# Editing a minibinder against a Mycolicibacter DUF3168 protein

The starting design is a three-helix minibinder of 63 residues. It lays its first two helices across the strands and loops of its target, a DUF3168 domain-containing protein from Mycolicibacter.

Target sequence: MSVIGSAVDPLLATKVYLDAQLAERDKGIHIGVSAPEGKPDRYILLTYGGNIFDKSHPNRFTTEHLVDVIVYDKDAVQVGLTTHLILALMLSVANTPVDTIQGRTHLLAGRPDFGPVDYPDPDVPLFGRRMGVRLLMSNSIL

Starting design: MSRSEIFRAFMDRVEDSIRNDPDLDIDEALSDLYQLREVARDQGNDDQYRQVERAIRLARRRR

Modelled complex:
Amino acid sequence: MSVIGSAVDPLLATKVYLDAQLAERDKGIHIGVSAPEGKPDRYILLTYGGNIFDKSHPNRFTTEHLVDVIVYDKDAVQVGLTTHLILALMLSVANTPVDTIQGRTHLLAGRPDFGPVDYPDPDVPLFGRRMGVRLLMSNSIL
Amino acid sequence: MSRSEIFRAFMDRVEDSIRNDPDLDIDEALSDLYQLREVARDQGNDDQYRQVERAIRLARRRR
Repeated sequence: MSVIGSAVDPLLATKVYLDAQLAERDKGIHIGVSAPEGKPDRYILLTYGGNIFDKSHPNRFTTEHLVDVIVYDKDAVQVGLTTHLILALMLSVANTPVDTIQGRTHLLAGRPDFGPVDYPDPDVPLFGRRMGVRLLMSNSIL
Repeated sequence: MSRSEIFRAFMDRVEDSIRNDPDLDIDEALSDLYQLREVARDQGNDDQYRQVERAIRLARRRR
């Protein structure tokens, strides 16, 4: 893989985008690939979606990624409101620049993949919802 | 830079690649462009749709 072809991690790009969009709407909510330490009352997990036969495939100019978003909250109403806000933000990307520690990329589009659906986890004492987004990114580095 | 200007700059680079990269796999490029056209259509973005259509026509000439 050439230096020119290096790609920004789609989960990192999503985190940076959502952190920026939520700065004034929902300050301080944790978004990451793992739960925050302690006993959190609410947080958002990002995970790479899809199955082994529908893997992300880089094309010449763009790459589409399946990004799963899991919202947890102690309040059943808030888990729903946050889930729909995050979905709206993800579907609103359009040629959006994102600067990460791995470099700059552009989120070209977000399209629904599935959900939202209830996502209970016996090890997480919070209400949970999960959804998937198809995130189209420009191939990074130029 | 506006979102439309960002997309235009991206598409300019795409078109430059189609014109000038002799190693470009044209079928792979067309598949990518068809996806971009579907995105523009689903978003109701006529300007982007037309830009992608132009790139498709350029790529088809090389096929």

At one end of the interface, binder Phe10, Val14, Ala29 and Asp32 gather around target Phe61. At the other, binder Arg3, Ile6 and Phe7 meet the target's surface around Asn95 and Pro97.

Every structure here is computed, and every effect rests on a model's assessment of the interface rather than on measurement. Each round edits the parent, meaning the best design so far.

## Round 1: Ile6Tyr, Val14Leu and Leu36His

Binder Ile6 touches target Pro97 and His106, while Val14 meets target Phe61 and Leu36 meets target Thr62. Is the edited version predicted to be a better binder than the parent?

No, a poorer one, and the model cannot place it reliably. Larger side chains may crowd the interface, but no single edit can be blamed. The starting design remains the parent.

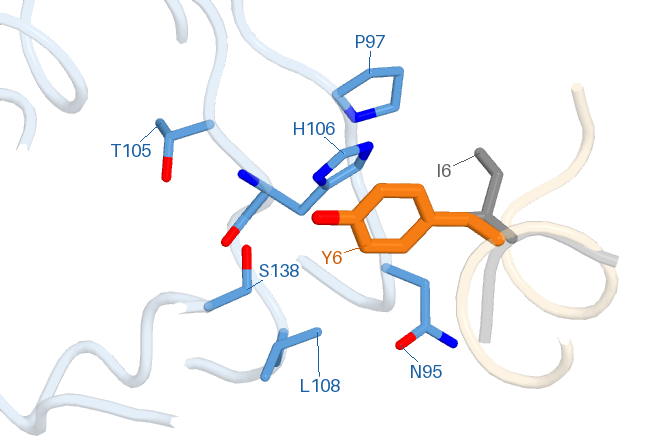
Ile6Tyr near target Pro97 and His106, overlaid on the parent's pose, with the old side chain gray, the new one orange and target residues blue. Throughout, dashed lines are the polar contacts of just the one model drawn; the text follows the consensus of the predictions, so the two can differ.

## Round 2: Glu28Gln

Binder Glu28 only grazes target Pro58 and Arg60. Does Glu28Gln help or hurt predicted binding?

It hurts, leaving the pose uncertain, and the parent stays. Glutamine keeps the size but drops the charge, so attraction to target Arg60 may matter.

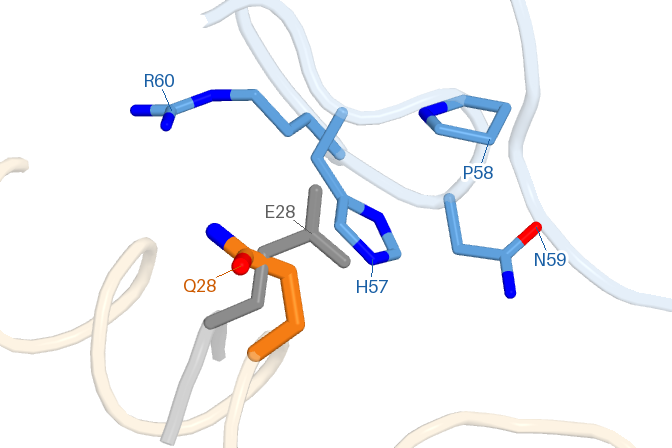
Glu28Gln beside target Pro58 and Arg60.

## Round 3: Arg3Lys and Gln43Trp

Binder Arg3 hydrogen-bonds with target Ala94 and Asn95, while Gln43 skims target Val93, Leu108 and Ala109. Is predicted binding lower or higher after these edits?

Higher, and this becomes the parent. Lys3 keeps the bond to target Ala94 and rests against Pro97. Trp43 covers target Ala94, Asn95 and Leu108 and hydrogen-bonds to the Leu108 backbone. Its broad ring plausibly fills an underused patch, though either edit could contribute.

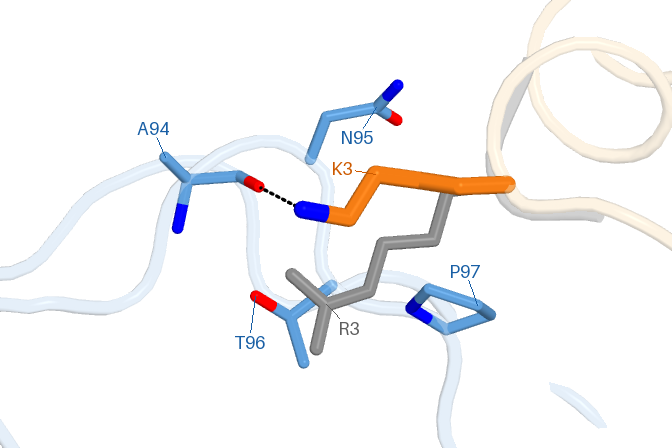
Arg3Lys near target Ala94 and Pro97, with the old binder overlaid on the new pose.

## Round 4: Ser17Ala

Binder Ser17 now only brushes target Arg60 and Phe61. How does Ser17Ala alter the modelled interaction?

It enhances it, and the edit is carried forward. Ala17 makes the same faint contacts, while binder Arg13 gains a hydrogen bond to the backbone of target Ser140. The local contacts do not explain the gain.

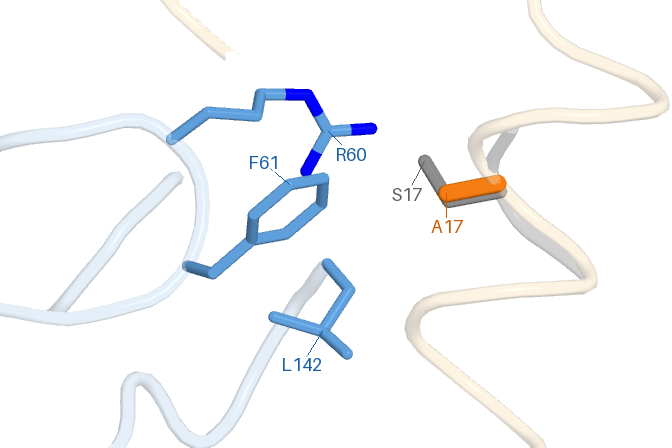
Ser17Ala beside target Arg60 and Phe61.

## Round 5: Ile6Lys, Ala9Glu and Glu28Asp

Binder Ile6 lies against target Pro97, Arg104 and His106, while Ala9 and Glu28 have no lasting partners. Would this variant be expected to outcompete the parent?

Yes, plausibly, and it becomes the parent. Lys6 forms a salt bridge with target Asp99, Glu9 forms one with target Arg104, and Asp28 touches target Pro58. Charge pairing is a likely reason, with Glu9 perhaps offsetting repulsion between Lys6 and target Arg104.

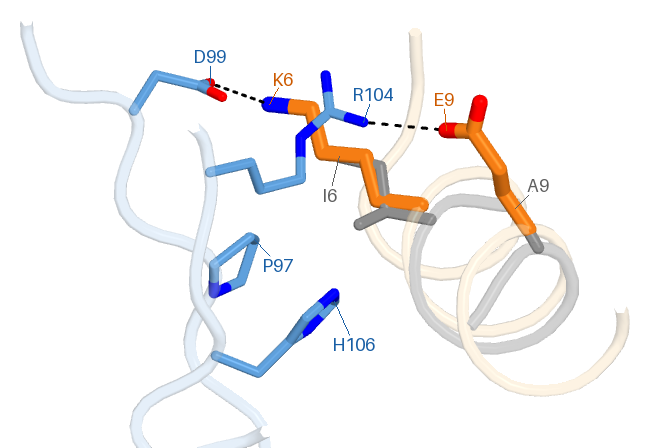
Ile6Lys and Ala9Glu near target Asp99 and Arg104.

## Round 6: Val14Leu

Binder Val14 sits against target Phe61. Is the leucine version a better binder in the prediction?

No, it is far poorer, with no dependable pose, and is dropped. The space beside target Phe61 may be too tight for a longer side chain, which also fits round 1.

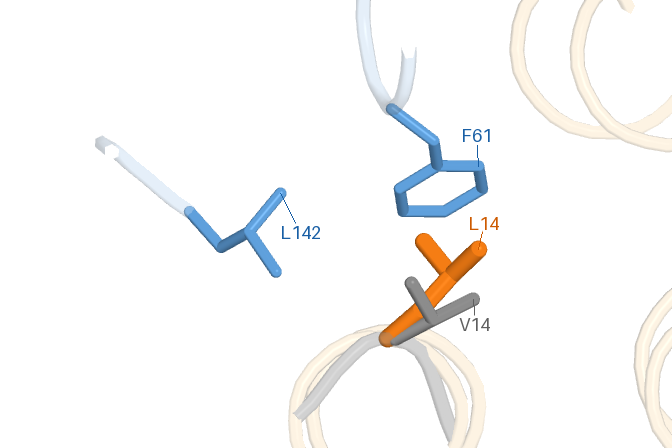
Val14Leu near target Phe61 and Leu142, overlaid on the parent's pose.

## Round 7: Glu9Gly and Val39Leu

Binder Glu9 pairs with target Arg104, and Val39 nestles among target Leu108, Ala109 and Leu136. Do these edits help or hurt in the model?

They hurt greatly and are discarded. Gly9 loses the salt bridge, and Leu39 retains only target Ala109. Either loss could matter, as could glycine's tendency to destabilize helices.

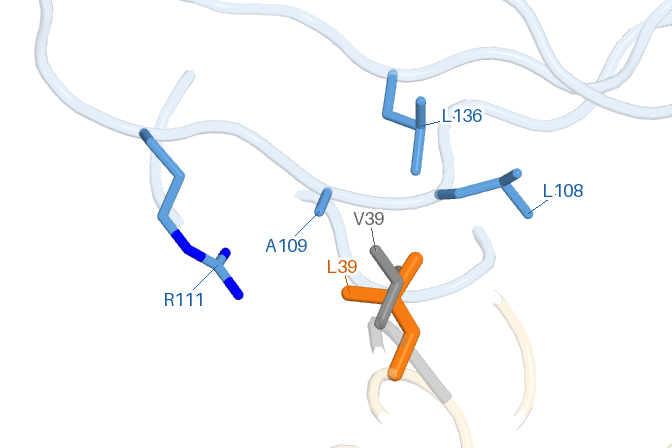
Val39Leu near target Leu108, Ala109 and Leu136.

## Round 8: Arg13Leu, Ala17Ser and Gln51Met

Binder Arg13 contacts target Ser140 and Leu142, Ala17 grazes target Phe61, and Gln51 has no regular target partner. Is computed binding lower or higher afterward?

Higher, giving a new parent. Leu13 meets target Ile141, Ser17 settles against target Phe61, and Met51 stays unengaged. Binder Asp32 also trades target Thr62 for Pro58 and Asn59. The new nonpolar contact may help. Serine's return need not be beneficial in itself, since alanine does better in round 4.

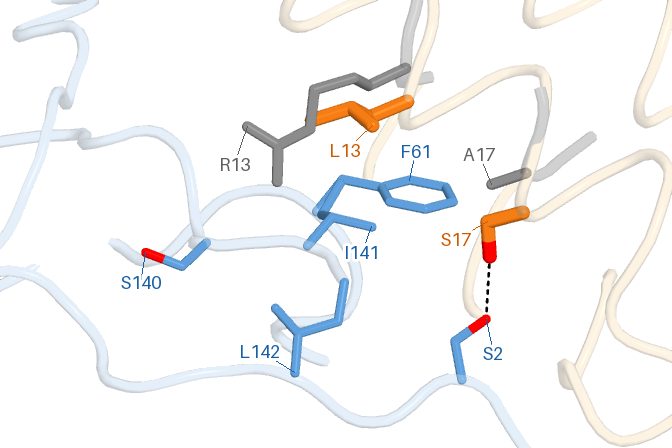
Arg13Leu and Ala17Ser near target Phe61, Ile141 and Leu142.

## Round 9: Lys3Gln, Phe7Tyr and Asp21Ile

Binder Lys3 contacts target Ala94, Asn95 and Pro97. Phe7 lies against target Asn95 and His106, and Asp21 touches target Met1 and hydrogen-bonds to Ser2. How do the edits alter the predicted interaction?

They diminish it sharply, so the parent stays. The binder shifts: Gln3 keeps only target Ala94, Tyr7 exchanges target His106 for Leu108, and Ile21 disengages. Binder Lys6 also loses its salt bridge. Losing polar contacts at both ends probably contributes.

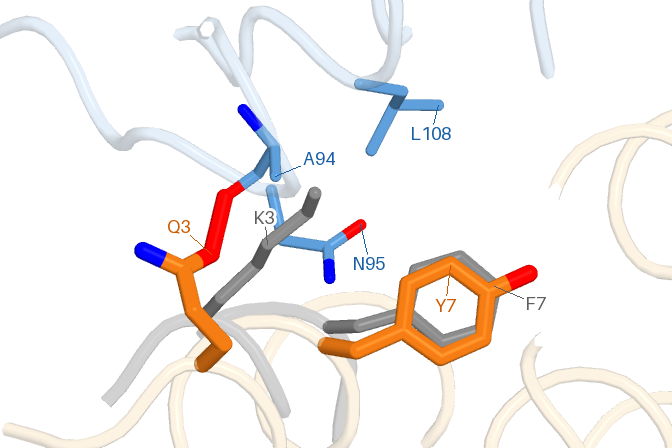
Lys3Gln and Phe7Tyr near target Ala94, Asn95 and Leu108, with the old binder overlaid on the new pose.

## Round 10: Asp28Glu, Asp32Gly and Trp43Asn

Binder Asp28 now pairs with target Arg60, Asp32 hydrogen-bonds to the target backbone from Asn59 to Phe61, and Trp43 covers target Ala94, Asn95 and Leu108. Would the variant outcompete the parent?

No, it is expected to lose badly, and is set aside. Its placement is uncertain, perhaps because glycine and asparagine strip away two anchoring side chains.

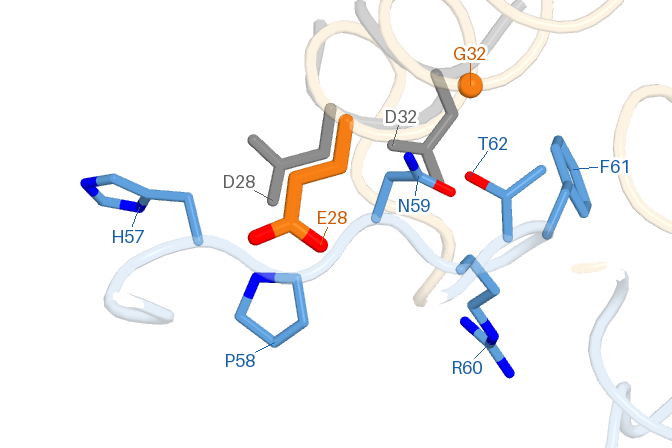
Asp32Gly and Asp28Glu beside target residues His57 to Thr62.

## Round 11: Lys3His, Phe10Ile and Leu33Phe

Binder Lys3 bonds to the backbone of target Ala94, Phe10 touches target Phe61, Ser138 and Ile141, and Leu33 also meets target Phe61. Is this version predicted to bind better?

No, far worse, and the parent stands. No reliable pose emerges. Moving an aromatic ring from position 10 to 33 may spoil the fit around target Phe61, although His3 could also contribute.

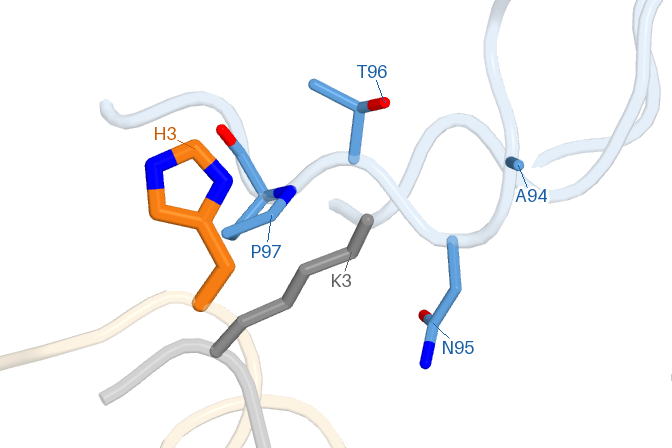
Lys3His near target Ala94 and Pro97, overlaid on the parent's pose.

## Round 12: Leu13Arg, Ser17Arg and Leu24Phe

Binder Leu13 touches target Ile141, Ser17 touches target Phe61, and Leu24 spans target Arg60 and Phe61. Do the edits help or hurt modelled binding?

They hurt badly and are not kept. Arg13 only skims target Leu142, although Arg17 hydrogen-bonds to target Asn59 and Phe24 meets target Asn59 and Phe61. Added bulk and positive charge may disturb the fit along this loop, where binder Asp28 and Ser31 lose target Pro58.

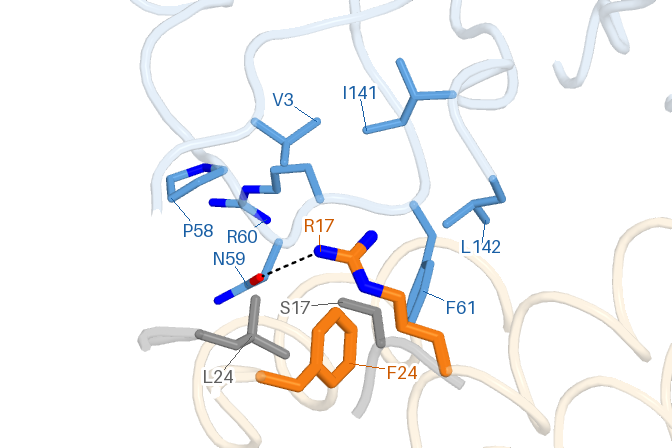
Ser17Arg and Leu24Phe near target Asn59, Phe61 and Leu142.

## Round 13: Lys3Tyr, Phe10Tyr and Asp23Leu

Binder Lys3 meets target Ala94, Asn95 and Pro97, Phe10 sits among target Phe61, Ser138 and Ile141, and Asp23 grazes target Met1. Is predicted binding lower or higher with these edits?

Much lower, with no trustworthy pose, so the parent stays. The tyrosines may fit poorly at closely packed sites, but the effects cannot be separated.

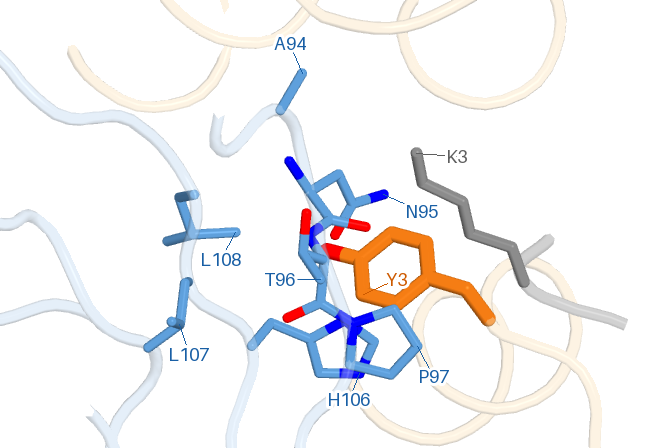
Lys3Tyr near target Ala94, Asn95 and Pro97, overlaid on the parent's pose.

## Round 14: Lys6Arg, Phe7Leu and Ile18Phe

Binder Lys6 pairs with target Asp99, Phe7 rests on target Asn95 and His106, and Ile18 brushes target Phe61. What happens to the computed interaction?

It is greatly diminished, and the edits are dropped. The model cannot settle on a placement. Losing the Phe7 ring is one possible cause.

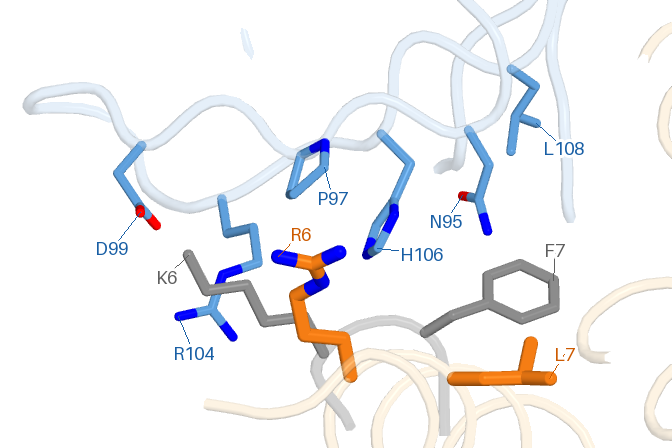
Lys6Arg and Phe7Leu near target Asn95, Asp99 and His106, overlaid on the parent's pose.

## Round 15: Ser31Asn, Asp32Met and Leu36Arg

Binder Ser31 touches target Pro58, Asp32 bonds to the adjoining target backbone, and Leu36 meets target Thr62 and Leu108. Would this variant outcompete the parent?

No, it is predicted to lose heavily, and is discarded. Its pose is unresolved. Methionine cannot reproduce aspartate's hydrogen bonds, and arginine brings charge beside target Leu108, so both are plausible liabilities.

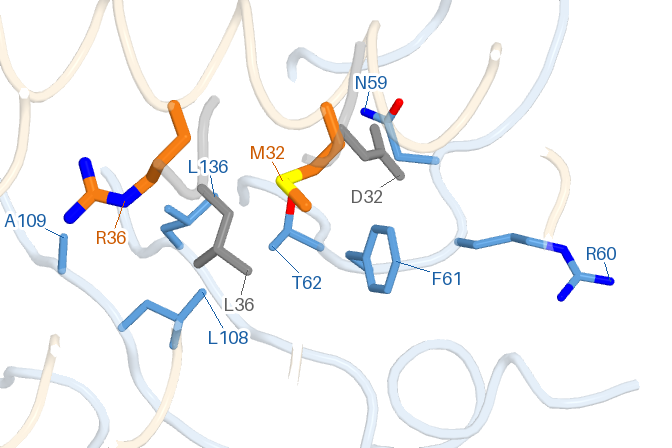
Asp32Met and Leu36Arg near target Phe61, Thr62 and Leu108.

## Round 16: Phe7Leu

Binder Phe7 spans target Asn95 and His106. Does leucine alone make a better predicted binder?

No, a far poorer one, and the parent remains. Leu7 keeps target Asn95 but loses His106, and binder Lys3 loses its bond to target Ala94. The ring's reach probably helps seat the first helix.

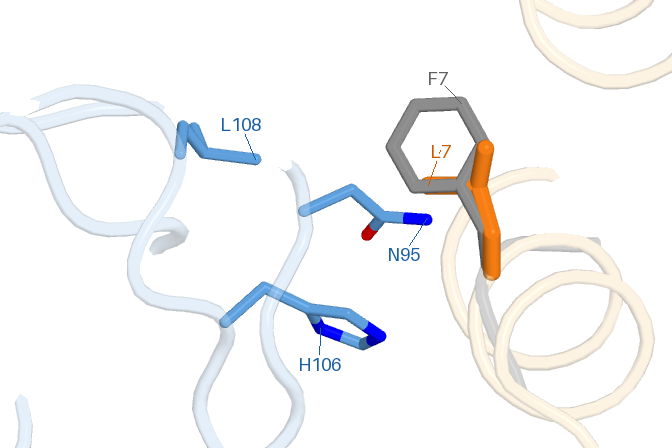
Phe7Leu beside target Asn95, His106 and Leu108.

## Round 17: Leu36Tyr

Binder Leu36 lies against target Thr62 and Leu108. Does Leu36Tyr help or hurt predicted binding?

It hurts greatly and is not kept. Tyr36 retains both contacts, reaches target Leu136 and hydrogen-bonds to target Asn95. However, the binder shifts, separating Lys3 from target Pro97 and breaking the Lys6 salt bridge. The larger ring seems to gain local contacts at the expense of the overall fit.

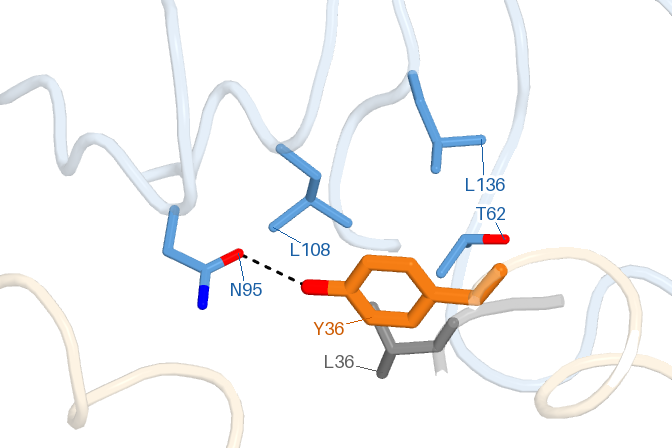
Leu36Tyr among target Thr62, Asn95, Leu108 and Leu136.

## The resulting design

The best design comes from round 8 and is predicted to bind far better than the start. It carries Arg3Lys, Ile6Lys, Ala9Glu, Arg13Leu, Glu28Asp, Gln43Trp and Gln51Met.

Final sequence: MSKSEKFREFMDLVEDSIRNDPDLDIDDALSDLYQLREVARDWGNDDQYRMVERAIRLARRRR

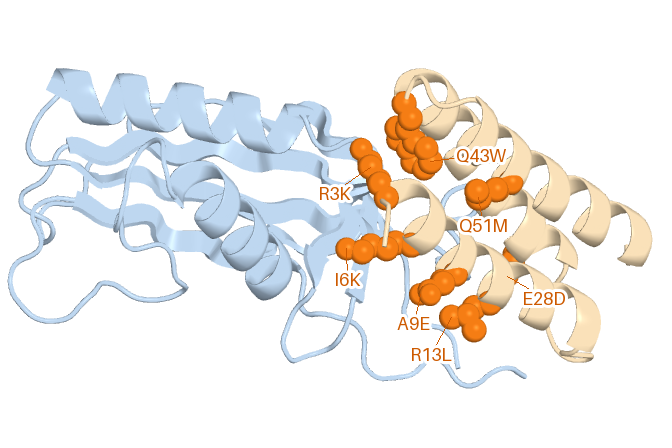
The final complex, with the target pale blue, the binder pale orange and side chains that differ from the start as orange spheres.

## What this target wants

The predictions favor closely sized nonpolar side chains: binder Phe10, Val14 and Leu33 around target Phe61, and binder Leu36, Val39 and Trp43 over target Leu108. They also favor phenylalanine at binder position 7, spanning target Asn95 and His106.

Around these patches, they favor matched polar groups. Binder Lys6, Glu9 and Asp28 pair with target Asp99, Arg104 and Arg60 respectively, while binder Lys3 and Asp32 hydrogen-bond to the target backbone. Many of these preferences come from combined edits and remain tentative.

Single edits show most clearly what the predictions disfavor in the binder: removing the negative charge at 28, shrinking Phe7 to leucine, or enlarging Val14 to leucine or Leu36 to tyrosine.